# A minibinder for a MarR family transcriptional regulator

The target is a MarR family transcriptional regulator from Actinomycetes.

Target sequence: MARSPGAELALLLLGGFQSMVDEVHAELANRGHEGVRASHEFALRAIDEGADTATELGRSLAVSKQAAAKVIAALERLGYVEREADPNDARRKRLRVTTRGHDMMTLGAALFTEVRDRWAAQIGAARLDEFQAHLARLTRNRPASPDGPAPLPPELGDPLP

Starting binder: MVEKILELLANEELWLKALGRYPIFFSGEELEKFIKGWDVAIMRKEGKENDPEYQKLFKDMEELEKDHPELFEDIEKFLEELKKQ

The two are predicted to dock like this:
């Protein structure tokens, strides 16, 4: 069964996202950050912004607490988060982004800019600027990250009438 | 049990909703397998379970679920809730 033109467009947008992410993650691996996934980058931003429990992170990533716990375990294994004592309750632990985690986030943001520059070289800077402006307008109900991939919204923007 | 998810993914709107939420949790190779979930679901509805291509793609989905059991539980619940709407 053939896909609709709308589904084909959605797959092209996903393909574009995946292409940028693949290039960034390959270079992150070359620079000592192997095994990074997009969910790790979104999770680190959420934790750094205060989503420091599995329940809160699950809400931010729009997945269950159990799925979020798996992401946390991966981030701990990669050295990007650690648990620290809650200053208001010494028996509680909360998640904190490590220096290595912050370094990965900073490098990742710079690498997305490099990928964008390569796209500009392929299709022209003016055309890429127009394309990005159209996407921004079409997705204006979705929060954007100024430093890299946006935090995960619960879904793509509101349905149009 | 990938069969239930495949039944849900046979609906293009539900498949697109899943693609709007879950790709960030997969590697590039894993995502390619997940995207083909719609193709597997459609082949299943068309009675093509004996086609070698179906068998390969279905096995890919089973392996993906085995590697991500909590995520697949989340996907199933998400899609079932959307179907009720």
């Amino acid at each position: 069964m053939a896909r609709s033109p709308g589904a084909e467009l959605a797959l092209l947008l996903l393909g574009g996202f995946q292409s940028m992410v693949d290039e960034v993650h390959a270079e992150l691996a070359n620079r000592g950050h192997e095994g990074v996934r997009a969910s790790h980058e979104f999770a680190l931003r959420a934790i750094d912004e205060g989503a420091d429990t599995a329940t809160e992170l699950g809400r931010s990533l729009a997945v269950s607490k159990q799925a979020a716990a798996k992401v946390i375990a991966a981030l701990e294994r990669l050295g990007y988060v650690e648990r620290e004592a809650d200053p208001n309750d010494a028996r509680r632990k909360r998640l904190r982004v490590t220096t290595r985690g912050h370094d990965m986030m900073t490098l990742g943001a710079a690498l997305f800019t490099e990928v964008r520059d390569r796209w500009a070289a392929q299709i022209g800077a003016a055309r890429l600027d127009e394309f990005q402006a159209h996407l921004a307008r079409l997705t204006r109900n979705r929060p954007a990250s100024p430093d890299g991939p946006a935090p995960l919204p619960p879904e793509l923007g509101d349905p149009l009438p | 049990m990938v069969e239930k998810i495949l039944e849900l993914l046979a609906n293009e709107e539900l498949w697109l909703k899943a693609l709007g939420r879950y790709p960030i949790f997969f590697s590039g190779e894993e995502l390619e397998k997940f995207i083909k979930g719609w193709d597997v679901a459609i082949m299943r509805k068309e009675g093509k379970e004996n086609d070698p291509e179906y068998q390969k793609l279905f096995k890919d989905m089973e392996e993906l679920e085995k590697d991500h059991p909590e995520l697949f539980e989340d996907i199933e619940k998400f899609l079932e809730e959307l179907k009720k709407q």

All structures and binding effects here are model predictions, and experiments might show otherwise.

## Mutant 1: G28S and E49I

If G28S and E49I are applied to the starting binder, predicted binding goes up. G28, in helix 3, only grazes target Q18 and D22, whereas serine supplies a hydroxyl and hydrogen-bonds to both. Nearby, binder L31 gains contact with target L14. Loop position 49 makes no lasting contact in either form, so the serine is the likelier cause, though it is not tested alone. This mutant becomes the working design.

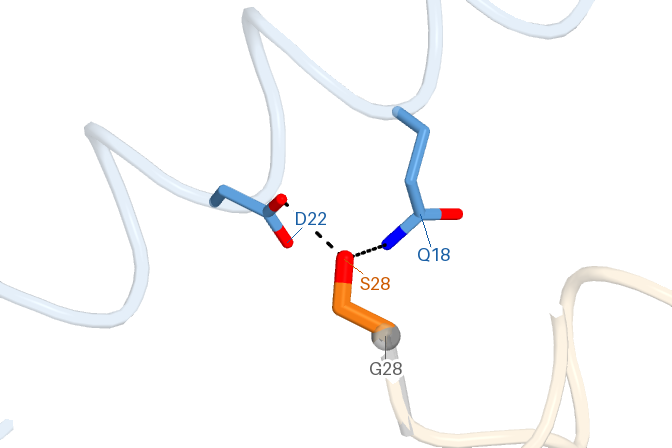
G28S beside target Q18 and D22, with the old residue in gray, the new one in orange and target residues in blue. Each close-up shows one of several predicted models, with close polar atoms joined by dashes; the discussion ignores those that don't recur across predictions.

## Mutant 2: E12I and E70M

With E12I and E70M in place, modelled binding is weaker than for the working design. E12, in helix 2, hydrogen-bonds to target S4, including its backbone; isoleucine has no polar group to offer and disengages. In helix 5, methionine retains the packing of E70 against target Q66 and K70 and adds A67. The lost hydrogen bonds plausibly outweigh this added packing, and neither substitution is kept.

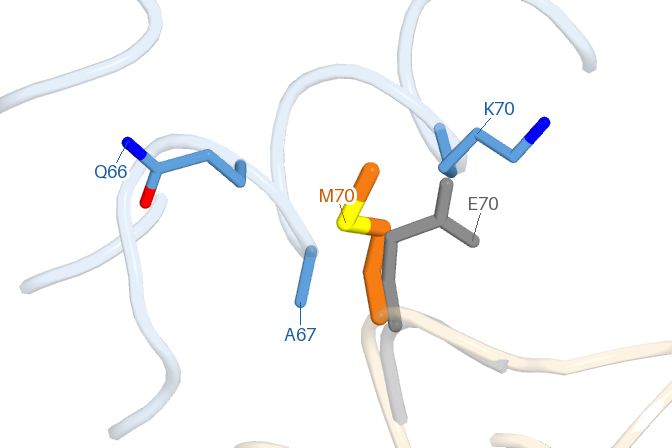
E70M with target Q66, A67 and K70.

## Mutant 3: E12D and R21W

Our model suggests that E12D with R21W greatly hinders recognition of the target. Aspartate preserves the charge at position 12 but loses the bonds to target S4, probably because it is one methylene shorter. Farther along helix 2, tryptophan shifts the packing and backbone hydrogen bond of R21 from target A62 to L61. Either change could be costly, and both are dropped.

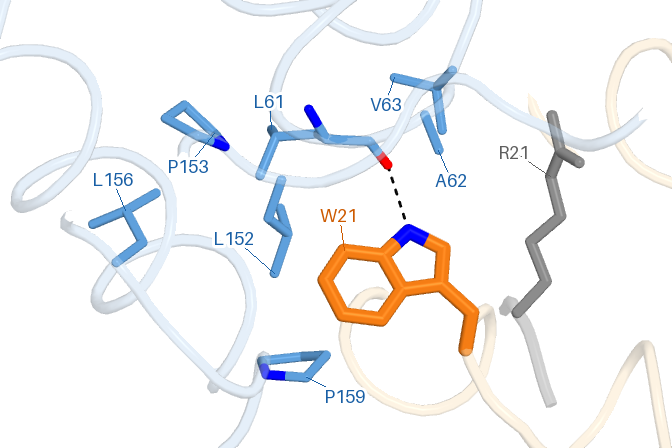
R21W among target L61, A62, V63, L152, P153, L156 and P159.

## Mutant 4: L16K and F25Y

The pair L16K and F25Y is predicted to underperform the working design by a wide margin. The mutant cannot be placed reliably on the target, so only the old contacts offer clues. In helix 2, L16 rests on target A7, while F25 nestles among target S39, L61, V63 and V71. Adding a charge and a hydroxyl at these largely nonpolar sites may disrupt packing. The working design stands.

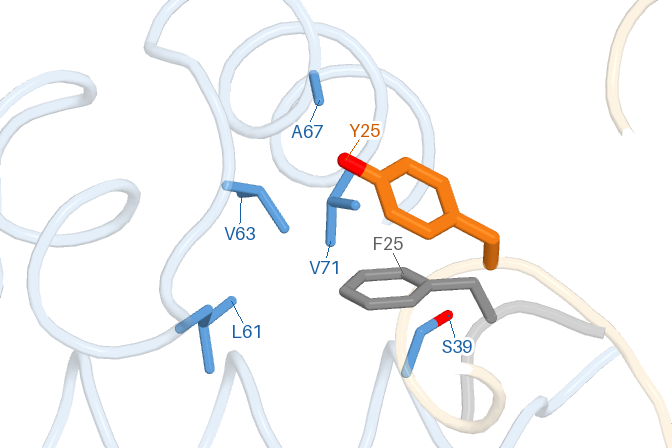
F25Y with target S39, L61, V63, A67 and V71.

## Mutant 5: F25H and E30P

If F25H and E30P are introduced, binding is expected to fall sharply. No dependable bound arrangement emerges. Histidine is smaller and more polar than the phenylalanine it replaces, while proline removes the carboxylate that pairs with target R37 and may distort helix 3. Their effects cannot be separated, and neither is retained.

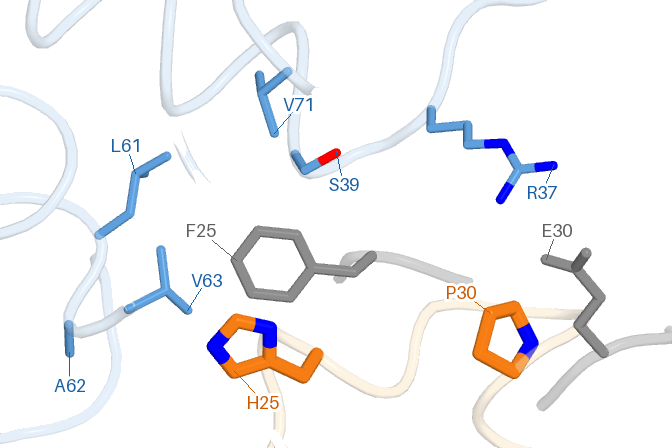
F25H and E30P laid onto the working design's pose, with target R37, S39, L61, A62, V63 and V71.

## Mutant 6: L16W and D74F

With L16W and D74F in place, computed binding is far weaker than for the working design. How this mutant would sit is uncertain. D74, in helix 5, touches target V63 and hydrogen-bonds to S64, a polar role that a phenyl ring cannot fill. Tryptophan may also be too bulky against target A7. Both substitutions are set aside.

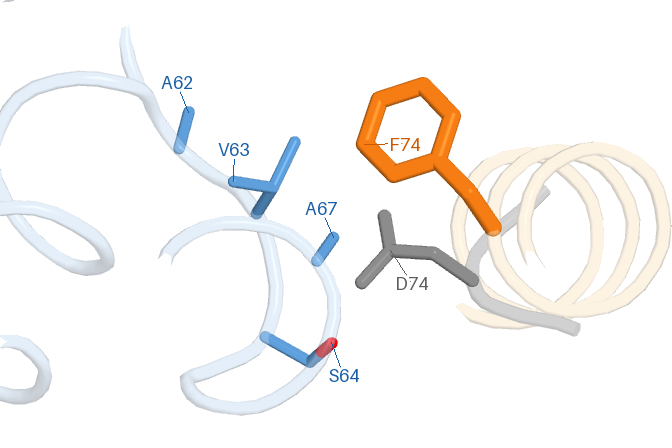
D74F laid onto the working design's pose, with target A62, V63, S64 and A67.

## Mutant 7: W38Y and K45A

Our model suggests that W38Y with K45A enhances recognition of the target. Both lie in helix 3. W38 leans on target R3, but tyrosine holds no steady contact, nor does either residue at position 45. Elsewhere, binder L19 and S28 gain packing against target L14 and Q18 respectively, while binder R21 loses its packing against target A62. These contacts do not clearly explain the gain. Both substitutions join the working design.

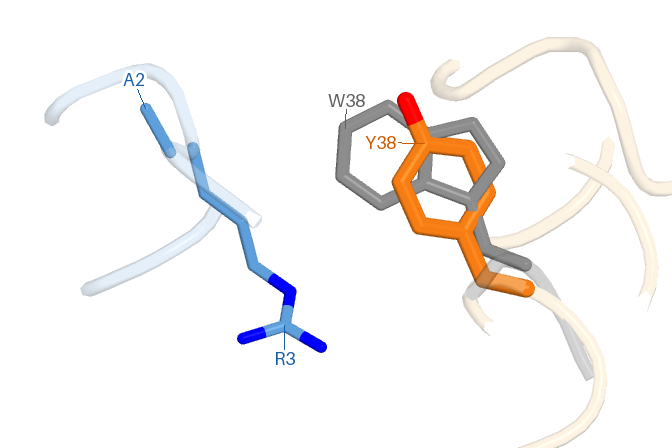
W38Y near target A2 and R3.

## Mutant 8: L8H and E32N

Set against the working design, L8H with E32N is predicted to underperform. Position 8, in helix 1, engages the target neither before nor after. In helix 3, N32 makes a hydrogen bond to target Q18 that glutamate does not, but binder L19 loses target L14. A new polar contact, which must compete with water, may not repay lost hydrophobic packing. The pair is discarded.

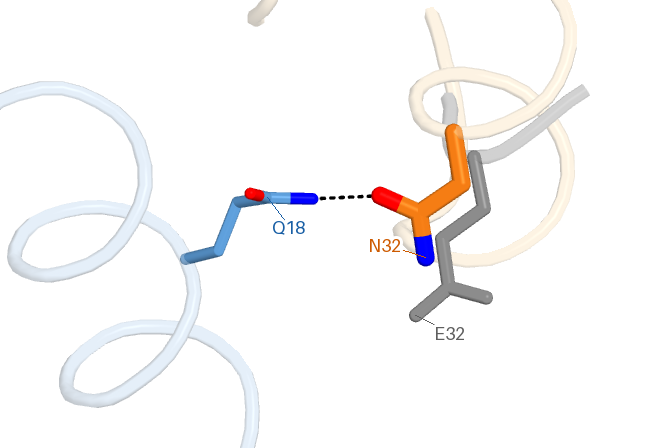
E32N beside target Q18.

## Mutant 9: F25I and D39R

If the binder receives F25I and D39R, predicted binding drops steeply. The model finds no convincing placement. Isoleucine is hydrophobic, but its branched shape may not reproduce the fit of a flat ring against target L61, V63 and V71. In helix 3, D39 forms a salt bridge with target R3, so arginine there would bring like charges together. Neither change is adopted.

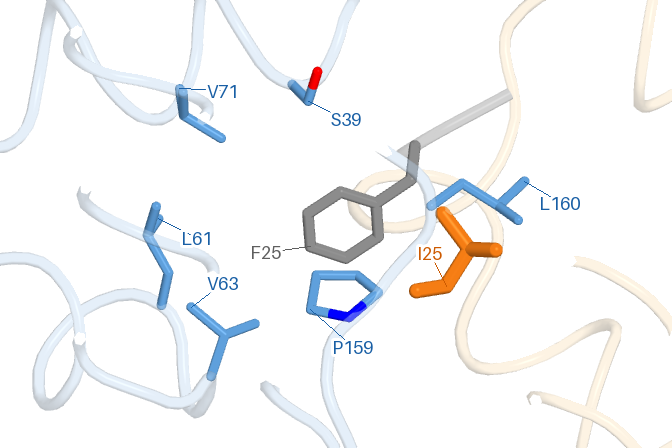
F25I with target S39, L61, V63, V71, P159 and L160.

## Mutant 10: P23L and Y38Q

With P23L and Y38Q in place, modelled binding is about the same as for the working design. In helix 2, leucine keeps the proline's contact with target L14 and also reaches F17, while binder Q38 merely brushes target M1. However, binder S28 and L31 lose packing against target Q18 and L14 respectively, and the salt bridge from binder D39 to target R3 disappears. Gains and losses may cancel, and the working design is unchanged.

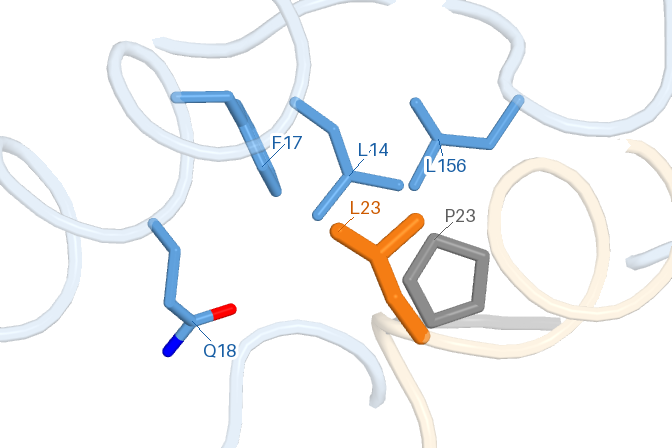
P23L with target L14, F17, Q18 and L156.

## Mutant 11: S28P and L82K

Our model suggests that S28P with L82K strongly hinders recognition. S28 lies against target Q18 and hydrogen-bonds to D22; proline has no donor and only skims them. Binder L19 and L31 also lose target L14. Position 82, in helix 5, makes no lasting contact either way, so the proline is the more plausible cause. Both are rejected.

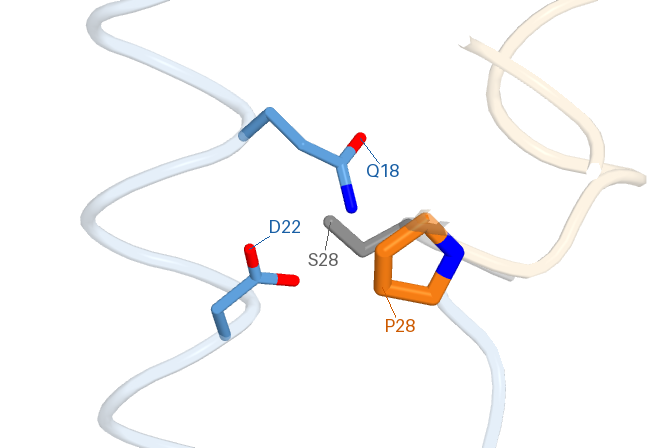
S28P beside target Q18 and D22.

## Mutant 12: E12D and E70L

The combination of E12D and E70L falls far short of the working design in predicted binding. Aspartate gives up the contacts of E12 with target S4 and A7. In the working design, E70 lies along target Q66, A67 and K70 and forms a salt bridge with that lysine, whereas leucine touches only Q66. Losing polar anchors on two helices probably accounts for the decline, and neither substitution is kept.

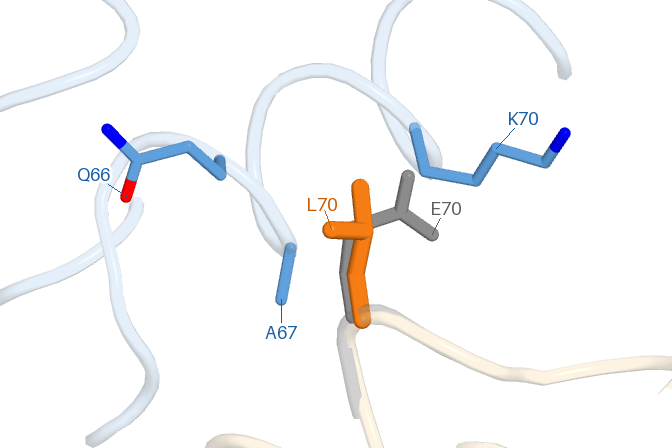
E70L with target Q66, A67 and K70.

## Mutant 13: E12A and M43V

If E12A and M43V are applied, binding is expected to go down greatly. Alanine loses target S4 and A7, while position 43, in helix 3, has no steady partner before or after. The binder also shifts: its I42 gains target R3, but its W15 loses that residue, its Y22 loses target V63, and its I24 loses a backbone hydrogen bond to target S39. E12 may help hold the orientation, although valine could also disturb its own helix. The pair is dropped.

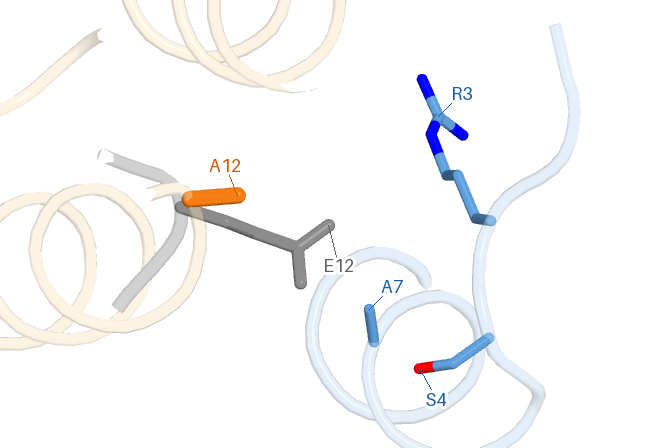
E12A with target R3, S4 and A7.

## Mutant 14: E12T and M43F

With E12T and M43F in place, computed binding is much weaker than for the working design. Threonine can form hydrogen bonds, yet it too loses target S4 and A7, and binder F43 finds no lasting contact. Every replacement at position 12 disengages, suggesting that both the reach and the carboxylate of glutamate matter, though none is tested alone. The working design stands.

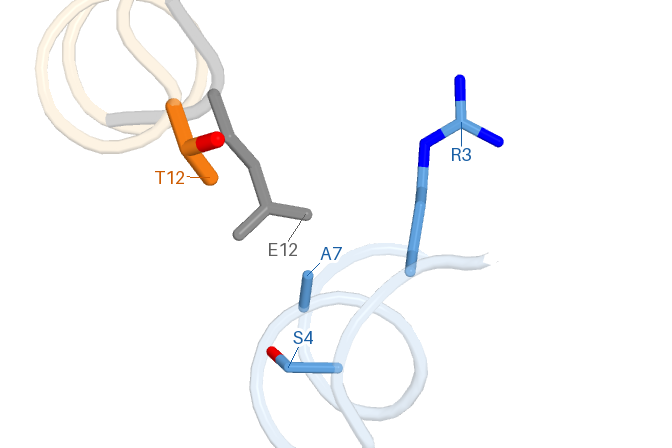
E12T with target R3, S4 and A7.

## Mutant 15: Y22K and L31F

Our model suggests that Y22K with L31F severely hinders recognition. The bound arrangement is too uncertain to assign new contacts. Y22, in helix 2, covers target V63, and L31, in helix 3, fits against target L14 and Q18. Lysine may be a poor partner for valine, and phenylalanine may crowd the leucine's site. Neither is carried forward.

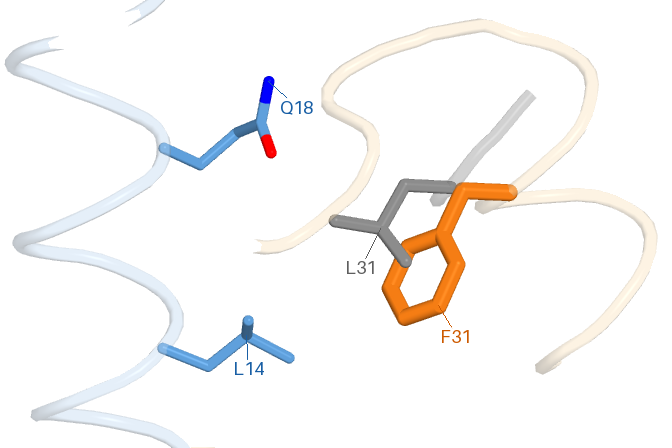
L31F laid onto the working design's pose, with target L14 and Q18.

## The final design and what the target favors

The best design by predicted binding carries G28S, W38Y, K45A and E49I.

Final sequence: MVEKILELLANEELWLKALGRYPIFFSSEELEKFIKGYDVAIMRAEGKINDPEYQKLFKDMEELEKDHPELFEDIEKFLEELKKQ

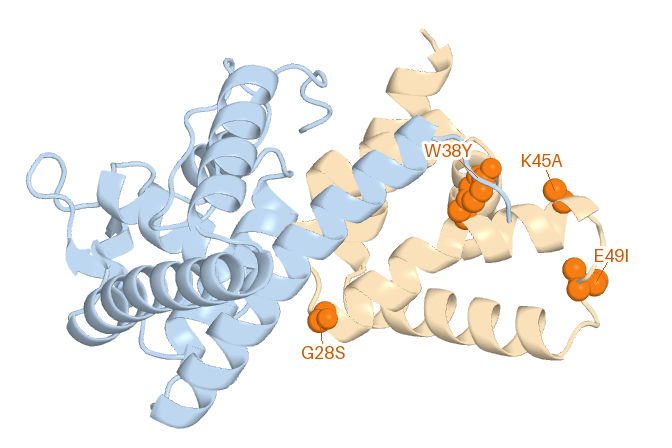
The final complex, with the target in pale blue, the binder in pale orange and side chains that differ from the start as orange spheres.

The predictions favor a hydrophobic face on binder helix 2. Its W15 and L16 meet target L11 and A7 respectively, its L19 and P23 meet target L14, and its Y22 covers target V63. Binder I24 fits against target F17 and F42 and bonds through its backbone to S39, while binder F25 sets a nonpolar ring against target L61, V63 and V71. Leucine at binder position 31 extends this packing, and leucine appears tolerated at 23.

Around that face, the predictions favor polar groups of suitable reach and charge: glutamate at 12 for target S4, arginine at 21 for target A62 and D158, serine at 28 for target D22, and aspartate at 74 for target S64. Acidic residues at binder positions 30, 39 and 70 pair with target R37, R3 and K70 respectively.

The predictions disfavor mutants that replace binder E12 or F25, put charge or bulk at 16, place proline at 28 or 30, or exchange the acidic anchors for hydrophobic or positive side chains. Because all substitutions come in pairs, these preferences at single positions remain inferences.